The target is a cAMP-binding domain from Micromonospora, of the kind found in CRP or in the regulatory subunit of cAMP-dependent protein kinases.

Target sequence: MSSRTEDANRMPAWWSRASFAGRLSDADRASLLRIGGRQEFPSTHPLIRQGDRGRHLLLLTTGQARIMVEGSRRGPQGIALRYAGDLVGELSYLDDGPRSASVVAVGPVVVRHIPAEAFDQYLRHHPAAHRPFARLLADRLRAADRRTVTASYDTTTRVAAVLADLTVLTDDELVAHTTQRELAQLVDASQISVHRALRRLAHLGLVATRHGSIVIVDEVGLGRIAGSPAESIT

Starting binder, a 76-residue minibinder: MSKEEEEDFEFFLALLKILKMTLKALKNGNFDGSDEMDKDVDEIKHDPELSELANQLKSLFKSLEEKKKKKKKKKK

The two are predicted to dock like this:
Amino acid sequence: MSSRTEDANRMPAWWSRASFAGRLSDADRASLLRIGGRQEFPSTHPLIRQGDRGRHLLLLTTGQARIMVEGSRRGPQGIALRYAGDLVGELSYLDDGPRSASVVAVGPVVVRHIPAEAFDQYLRHHPAAHRPFARLLADRLRAADRRTVTASYDTTTRVAAVLADLTVLTDDELVAHTTQRELAQLVDASQISVHRALRRLAHLGLVATRHGSIVIVDEVGLGRIAGSPAESIT
Amino acid sequence: MSKEEEEDFEFFLALLKILKMTLKALKNGNFDGSDEMDKDVDEIKHDPELSELANQLKSLFKSLEEKKKKKKKKKK
């Protein structure tokens, strides 16, 4: 018995139409699935490690992977999921730079390991893949920029909250007696991130830095920044 | 390869240049090639989808460049 299950495995039953492979015609997708080599990864195994060199791409054919970026004090933080039909490794393919993030299996994963040269030839022979690939790259660059901005806001909110908690009245001033290094520890962020957060709060007129302390210039405004969406139910 | 497919490939190559420049700016603060970016964008302006992407990337590139200039002024 030649089972349909064995023949049907050449095409996954569902891939997102927004994925790179999902945007291809049936013919261009079938050609993509023939280049490179099949690899399997058990759950939690890294497919790509941040900082490594390599220009190859991975096409997820089965399973999921999480994009992880090394956080300063908390270790890797998940920033995205990738599903069957997605390419990963595309930025190092583009610029020959070190891997910008780790890609880690969530459950068992099957990929096509596609050497850069094989993908170069694929793009030469499959013009309809150009728009999906360009869109993928553009979306990934914009997402990287957004993460930088969002990380700054998250640190700013955390710094504001800790400062509000530390504020005491000293000689008719509201003061938090702390250093930027101590704040970094309390907020679980880098000193550079805390410095940027304090500069932003100072630009907003909420704090002023001194040696060994931080003056709270606008306590109400600081409280609004520190106030999280996590509202108490009353 | 048809003449239209050759034009699409040229538009794709121009867009890859813009993508590479933007990635260098984002990762390294390196704005080399900014003088040529307007040329690359003009080269693909007749393809609505690729032109939209190119303009989005140009906007990001210019935003990153302005941030670096402001950062430099404040350090002085």

All structures and outcomes below are computed predictions, and none has been tested by experiment.

## Mutant 1: L64K

In this binder, L64K is predicted to reduce binding sharply. L64 lies in the binder's third helix and only grazes the target's D145. A lysine beside an aspartate might be expected to form a salt bridge, but the mutant cannot be placed on the target with confidence. So marginal an original contact does not explain so large a loss. The starting design remains the reference, the best design so far and the one on which the next change is made.

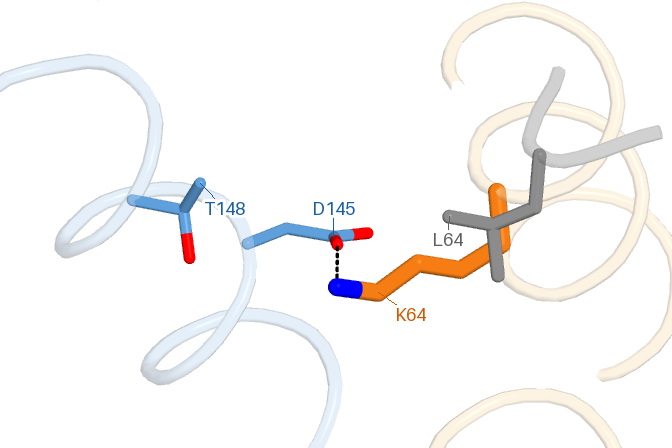
L64K near the target's D145 and T148, with the old side chain in gray, the new one in orange and target residues in blue. Here and below, any dashes link polar atoms that lie close in one sampled model; some don't hold up in repeat predictions, and the text doesn't count them.

## Mutant 2: F9S+T22S+L26M

The F9S+T22S+L26M mutant should bind the target far less avidly than the reference, according to the prediction. All three positions lie in the binder's first helix. In the reference, F9 rests against the target's H130, T22 against L141, and L26 against L141 and D145.

The serines remove an aromatic ring and a methyl group, while methionine replaces a branched side chain with a more flexible one. Poorer nonpolar packing is a plausible cause, but the mutant has no reliable docked structure and the three effects cannot be separated. The changes are dropped.

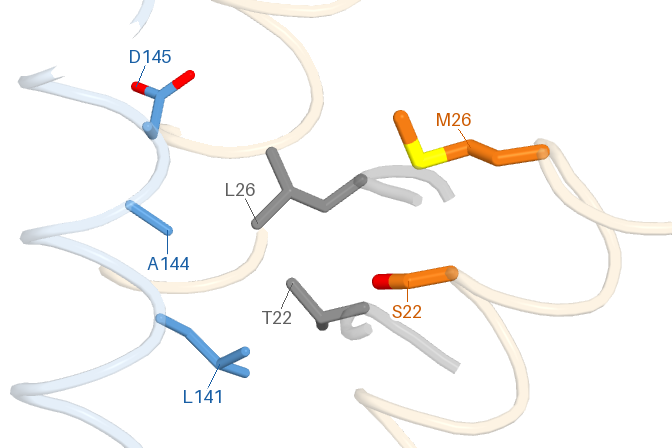
L26M and T22S, laid onto the earlier design's pose, with the target's L141, A144 and D145.

## Mutant 3: F12V+L53V+K67L

The modelled interaction made by the F12V+L53V+K67L variant loses much of its strength against the reference. F12, in the first helix, nestles among the target's L123, H130 and F133. In the third helix, L53 lies against the target's A134 and R135, and K67 just reaches D145 and V149.

Valine is shorter than either residue it replaces and less favorable in a helix, so it may leave gaps at both sites. K67L also removes a positive charge near an aspartate. No dependable binding mode emerges to distinguish these possibilities, and the reference stands.

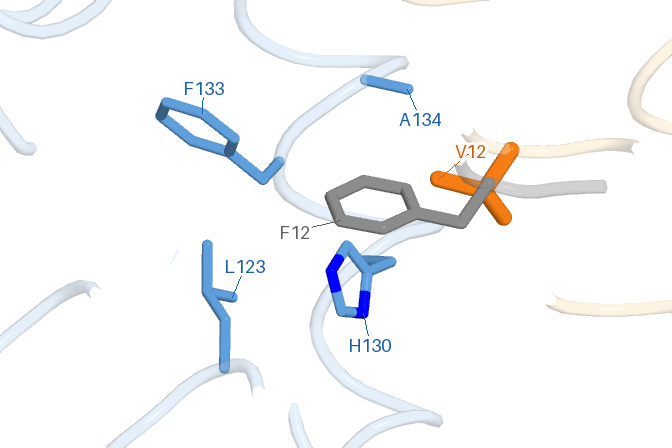
F12V with the target's L123, H130, F133 and A134.

## Mutant 4: Q56E

Q56E is predicted to boost binding. In the reference, Q56 of the third helix forms a hydrogen bond with the target's R142. Glutamate has nearly the same shape but carries a negative charge, and it forms salt bridges with both R135 and R142. The gain probably comes from matching this basic patch without adding bulk.

Contacts also shift elsewhere. The binder's M1, L16 and L19 pick up the target's R124, L94 and A134, respectively, while F12 loses touch with the target's F133. This mutant becomes the reference.

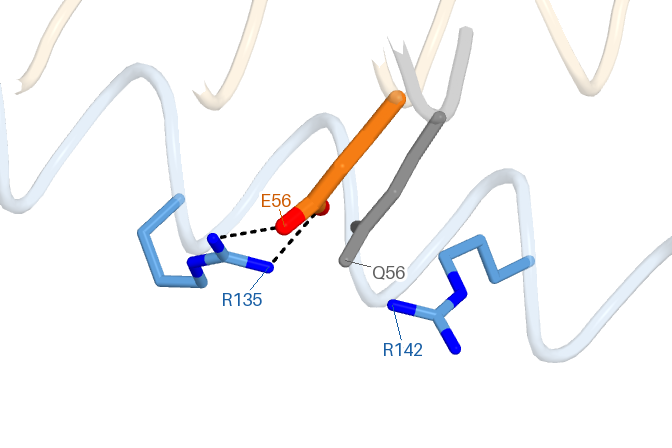
Q56E with the target's R135 and R142.

## Mutant 5: F12W+L23N+L64Y

The F12W+L23N+L64Y mutant is expected to bind much less avidly than the reference. Before the changes, F12 sits against the target's L123 and H130, and L64 brushes D145. L23, in the first helix, fits among the target's L91, D95 and L141.

Asparagine puts a polar amide between two target leucines, where it would have little to hydrogen-bond with, and the larger rings at binder positions 12 and 64 may crowd their surroundings. Any of these could contribute, since the position of the bound mutant is too uncertain to inspect. None is kept.

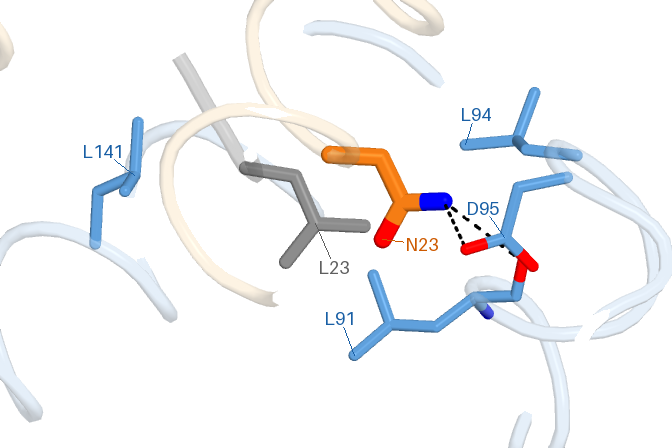
L23N with the target's L91, L94, D95 and L141.

## Mutant 6: E49Y+L53S+K67N

The predicted interaction of the E49Y+L53S+K67N variant is far weaker than that of the reference. All three changes fall in the third helix. Tyrosine at position 49 still leans on the target's R131 but cannot make the salt bridge that glutamate does. Serine at 53 gives up leucine's packing against the target's A134 and R135. Asparagine at 67 loses the salt bridge that K67 makes with the target's D145 in the current reference.

The effects spread: the binder's E56 loses its salt bridge to the target's R135, L19 leaves A134 and K20 leaves D95, although F12 regains F133. The combined loss of charge pairing and packing is the likely cause, with no single change shown to be responsible. The reference is unchanged.

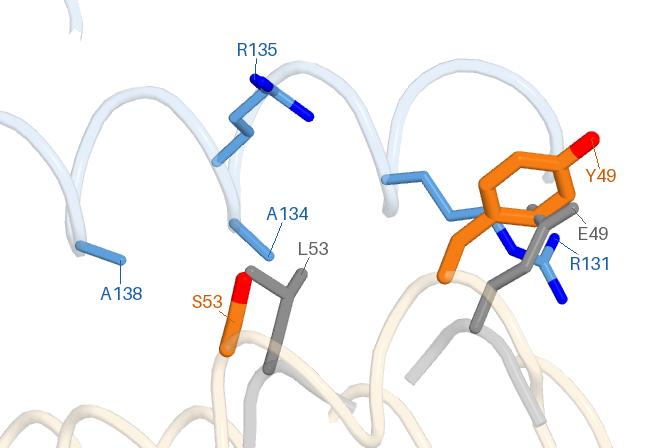
L53S and E49Y with the target's R131, A134, R135 and A138.

## Mutant 7: L19A+L60I+K62N

In this binder, L19A+L60I+K62N improves predicted binding. L19, in the first helix, packs against the target's A134, L137 and A138, whereas alanine makes only glancing contact with L94, L137 and L141. In the third helix, I60 keeps the same target partners as leucine, namely L141, R142 and D145. Position 62 has no lasting contact as either lysine or asparagine.

The binder's F12 also recovers its contact with the target's F133. A smaller residue at 19 may let the first helix settle differently, or isoleucine may fit its site better, but the contacts do not identify the source of the gain. All three changes pass into the new reference.

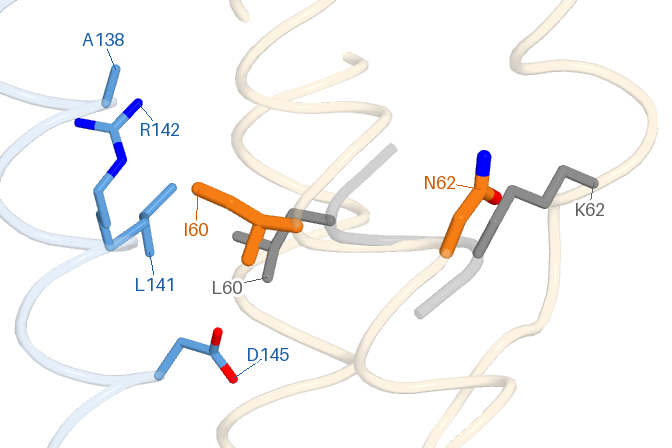
L60I and K62N with the target's A138, L141, R142 and D145.

## Mutant 8: L64K

Made on the present reference, the L64K mutant should bind the target about as well as that reference does. Where leucine only skims the target's D145, lysine forms a salt bridge with it and a hydrogen bond with T148. Meanwhile, the binder's L26 loses contact with the target's A144.

Exposed polar contacts must compete with water and often yield little net benefit, which may be the case here. The change is not kept. The same change is strongly unfavorable in the starting design, so its predicted effect depends on the rest of the binder.

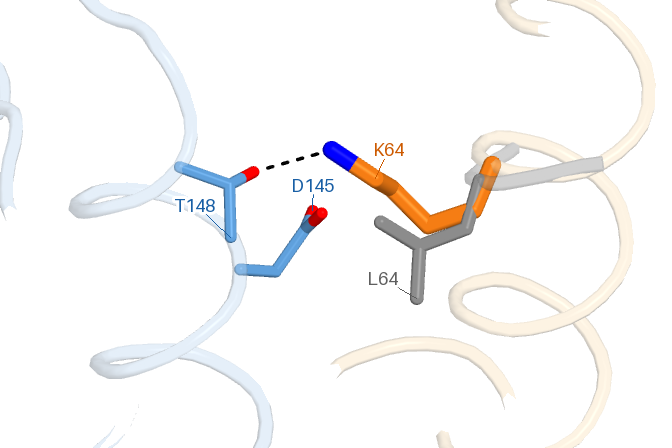
L64K with the target's D145 and T148.

## Mutant 9: K74A

The computed interaction of the K74A variant keeps roughly the strength of the reference. Position 74 lies in the lysine-rich end of the third helix, and neither side chain makes a steady contact with the target. Removing one charge away from the interface apparently matters little, and the reference retains its lysine.

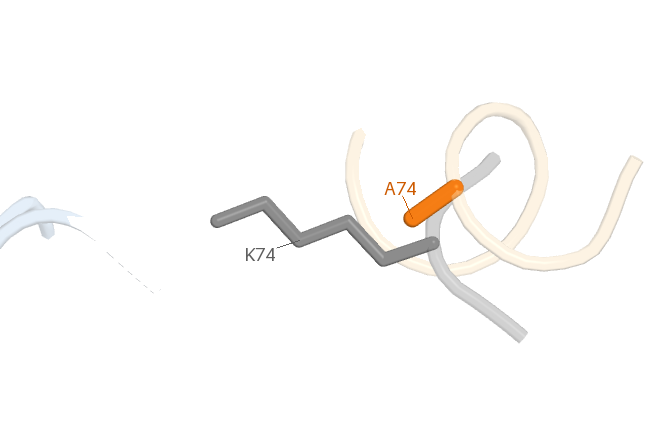
K74A, with no target residue close enough to be drawn.

## Mutant 10: F9L

F9L leaves predicted binding essentially unaltered. F9 lies against the target's R124 and H130, while the smaller leucine makes only a light contact with H130. The full aromatic contact therefore seems dispensable in this reference. This does not show that the much smaller, polar serine of mutant 2 would be tolerated. F9 stays.

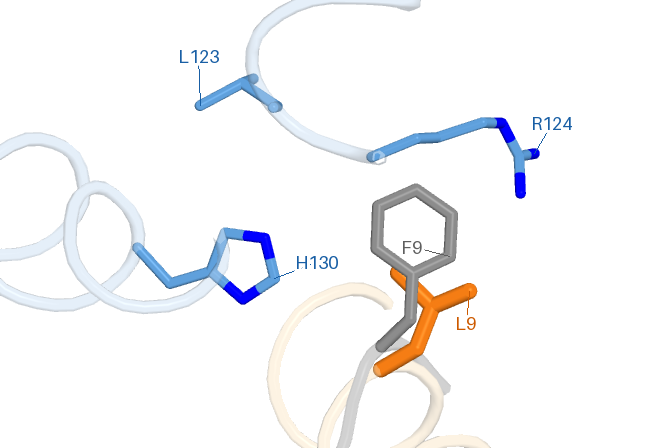
F9L with the target's L123, R124 and H130.

## Mutant 11: L50V

The L50V mutant is expected to bind far less avidly than the reference. L50, near the start of the third helix, lightly touches the target's R131 and A134, and valine holds no steady contact with the target.

That small difference hardly accounts for the outcome. Leucine may also support the binder's own fold, which a shorter, beta-branched residue could disturb, although the contacts do not establish this. L50 is retained.

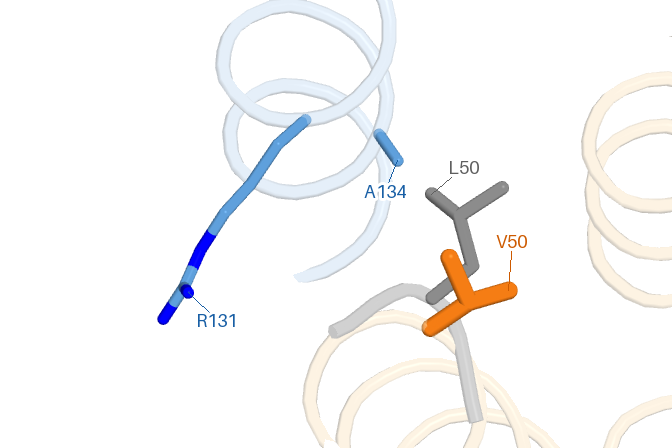
L50V with the target's R131 and A134.

## Mutant 12: K67T

The interaction made by the K67T variant is predicted to be about as strong as that of the reference. K67 forms a salt bridge with the target's D145 and lies against V149, and the shorter threonine keeps neither contact. Lysine evidently contributes little net strength here, which hints that the losses in mutants 3 and 6 involve more than its removal. The change is not adopted.

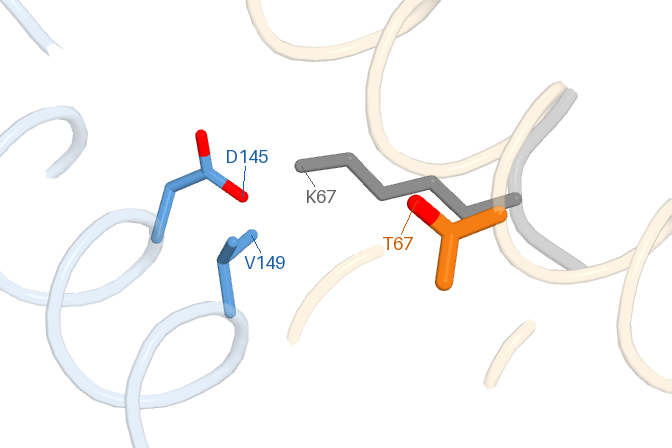
K67T with the target's D145 and V149.

## Mutant 13: L16D

In this binder, L16D greatly reduces predicted binding. L16, in the first helix, packs against the target's L94 and F133, and the mutant yields no trustworthy docked structure. Aspartate would bring a charge onto this hydrophobic surface, shedding water without gaining a partner, and it is also a poor helix former. As a lone change, it points directly to the importance of position 16. Leucine stays.

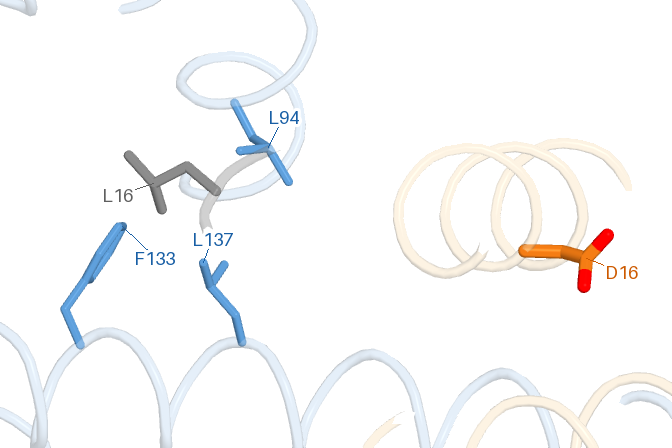
L16D, laid onto the earlier design's pose, with the target's L94, F133 and L137.

## Mutant 14: D8E

The D8E mutant should bind the target much as the reference does. The change lengthens a side chain in the first helix by one methylene group while preserving its charge. Neither residue engages the target steadily, consistent with the neutral prediction, and D8 is kept.

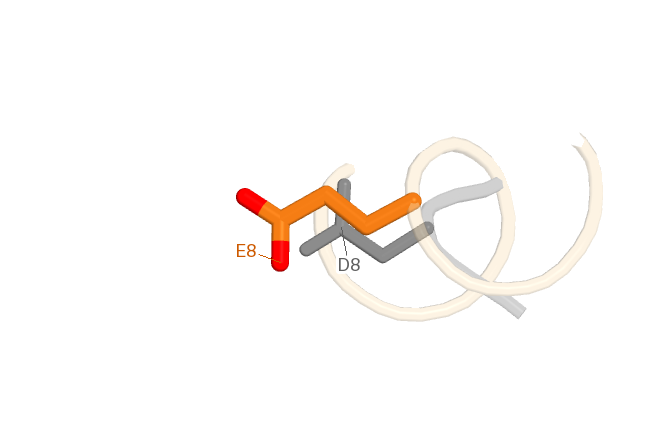
D8E, with no target residue near enough to be drawn.

## Mutant 15: K67R

The modelled interaction of the K67R variant gains strength over the reference. Like lysine, arginine forms a salt bridge with the target's D145 and packs against V149, so the identity of the partners does not explain the gain. Its flat guanidinium group can offer a carboxylate paired hydrogen bonds and presents a broader packing surface. It may thus profit from a site where lysine does no better than threonine. The change is kept.

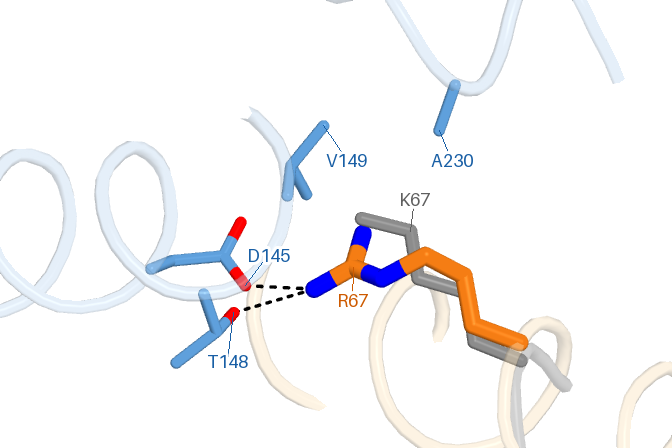
K67R with the target's D145, T148, V149 and A230.

## The final design

The best design overall carries L19A+Q56E+L60I+K62N+K67R. It is predicted to bind far better than the starting design, and its interface is modelled with confidence.

Final sequence: MSKEEEEDFEFFLALLKIAKMTLKALKNGNFDGSDEMDKDVDEIKHDPELSELANELKSIFNSLEERKKKKKKKKK

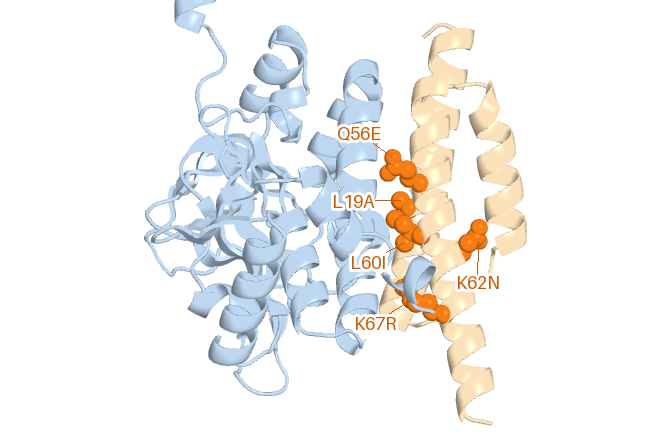
The whole final complex, with the target in pale blue, the binder in pale orange and side chains that differ from the start as orange spheres.

## What this target wants from a binder

The predictions favor two helices that cover the target's hydrophobic surface and complement the charges around it. On the binder's first helix, F12, L15, L16, T22, L23 and L26 lie across the target's L91, L94, L123, F133, A134 and L141. On the third, L53, L57 and I60 pack along the target helix from R131 to D145. These positions appear to suit largely nonpolar side chains, although only position 16 is tested alone. More bulk is not always needed, since the final design has alanine at 19 and leucine is tolerated at 9.

Among charged residues, the predictions favor glutamate at binder position 56, paired with the target's R135 in the final model, and arginine at 67, beside D145 and V149. The binder's E52 and K27 make further salt bridges, with the target's R131 and D95, respectively. The conservative change at 8 and the alanine at 74, both away from the interface, make little difference.

The predictions disfavor aspartate at binder position 16 and valine at 50, and they warn against combinations that shrink packing residues or make them polar. Lysine at 64 is neutral at best, even when it forms a new salt bridge.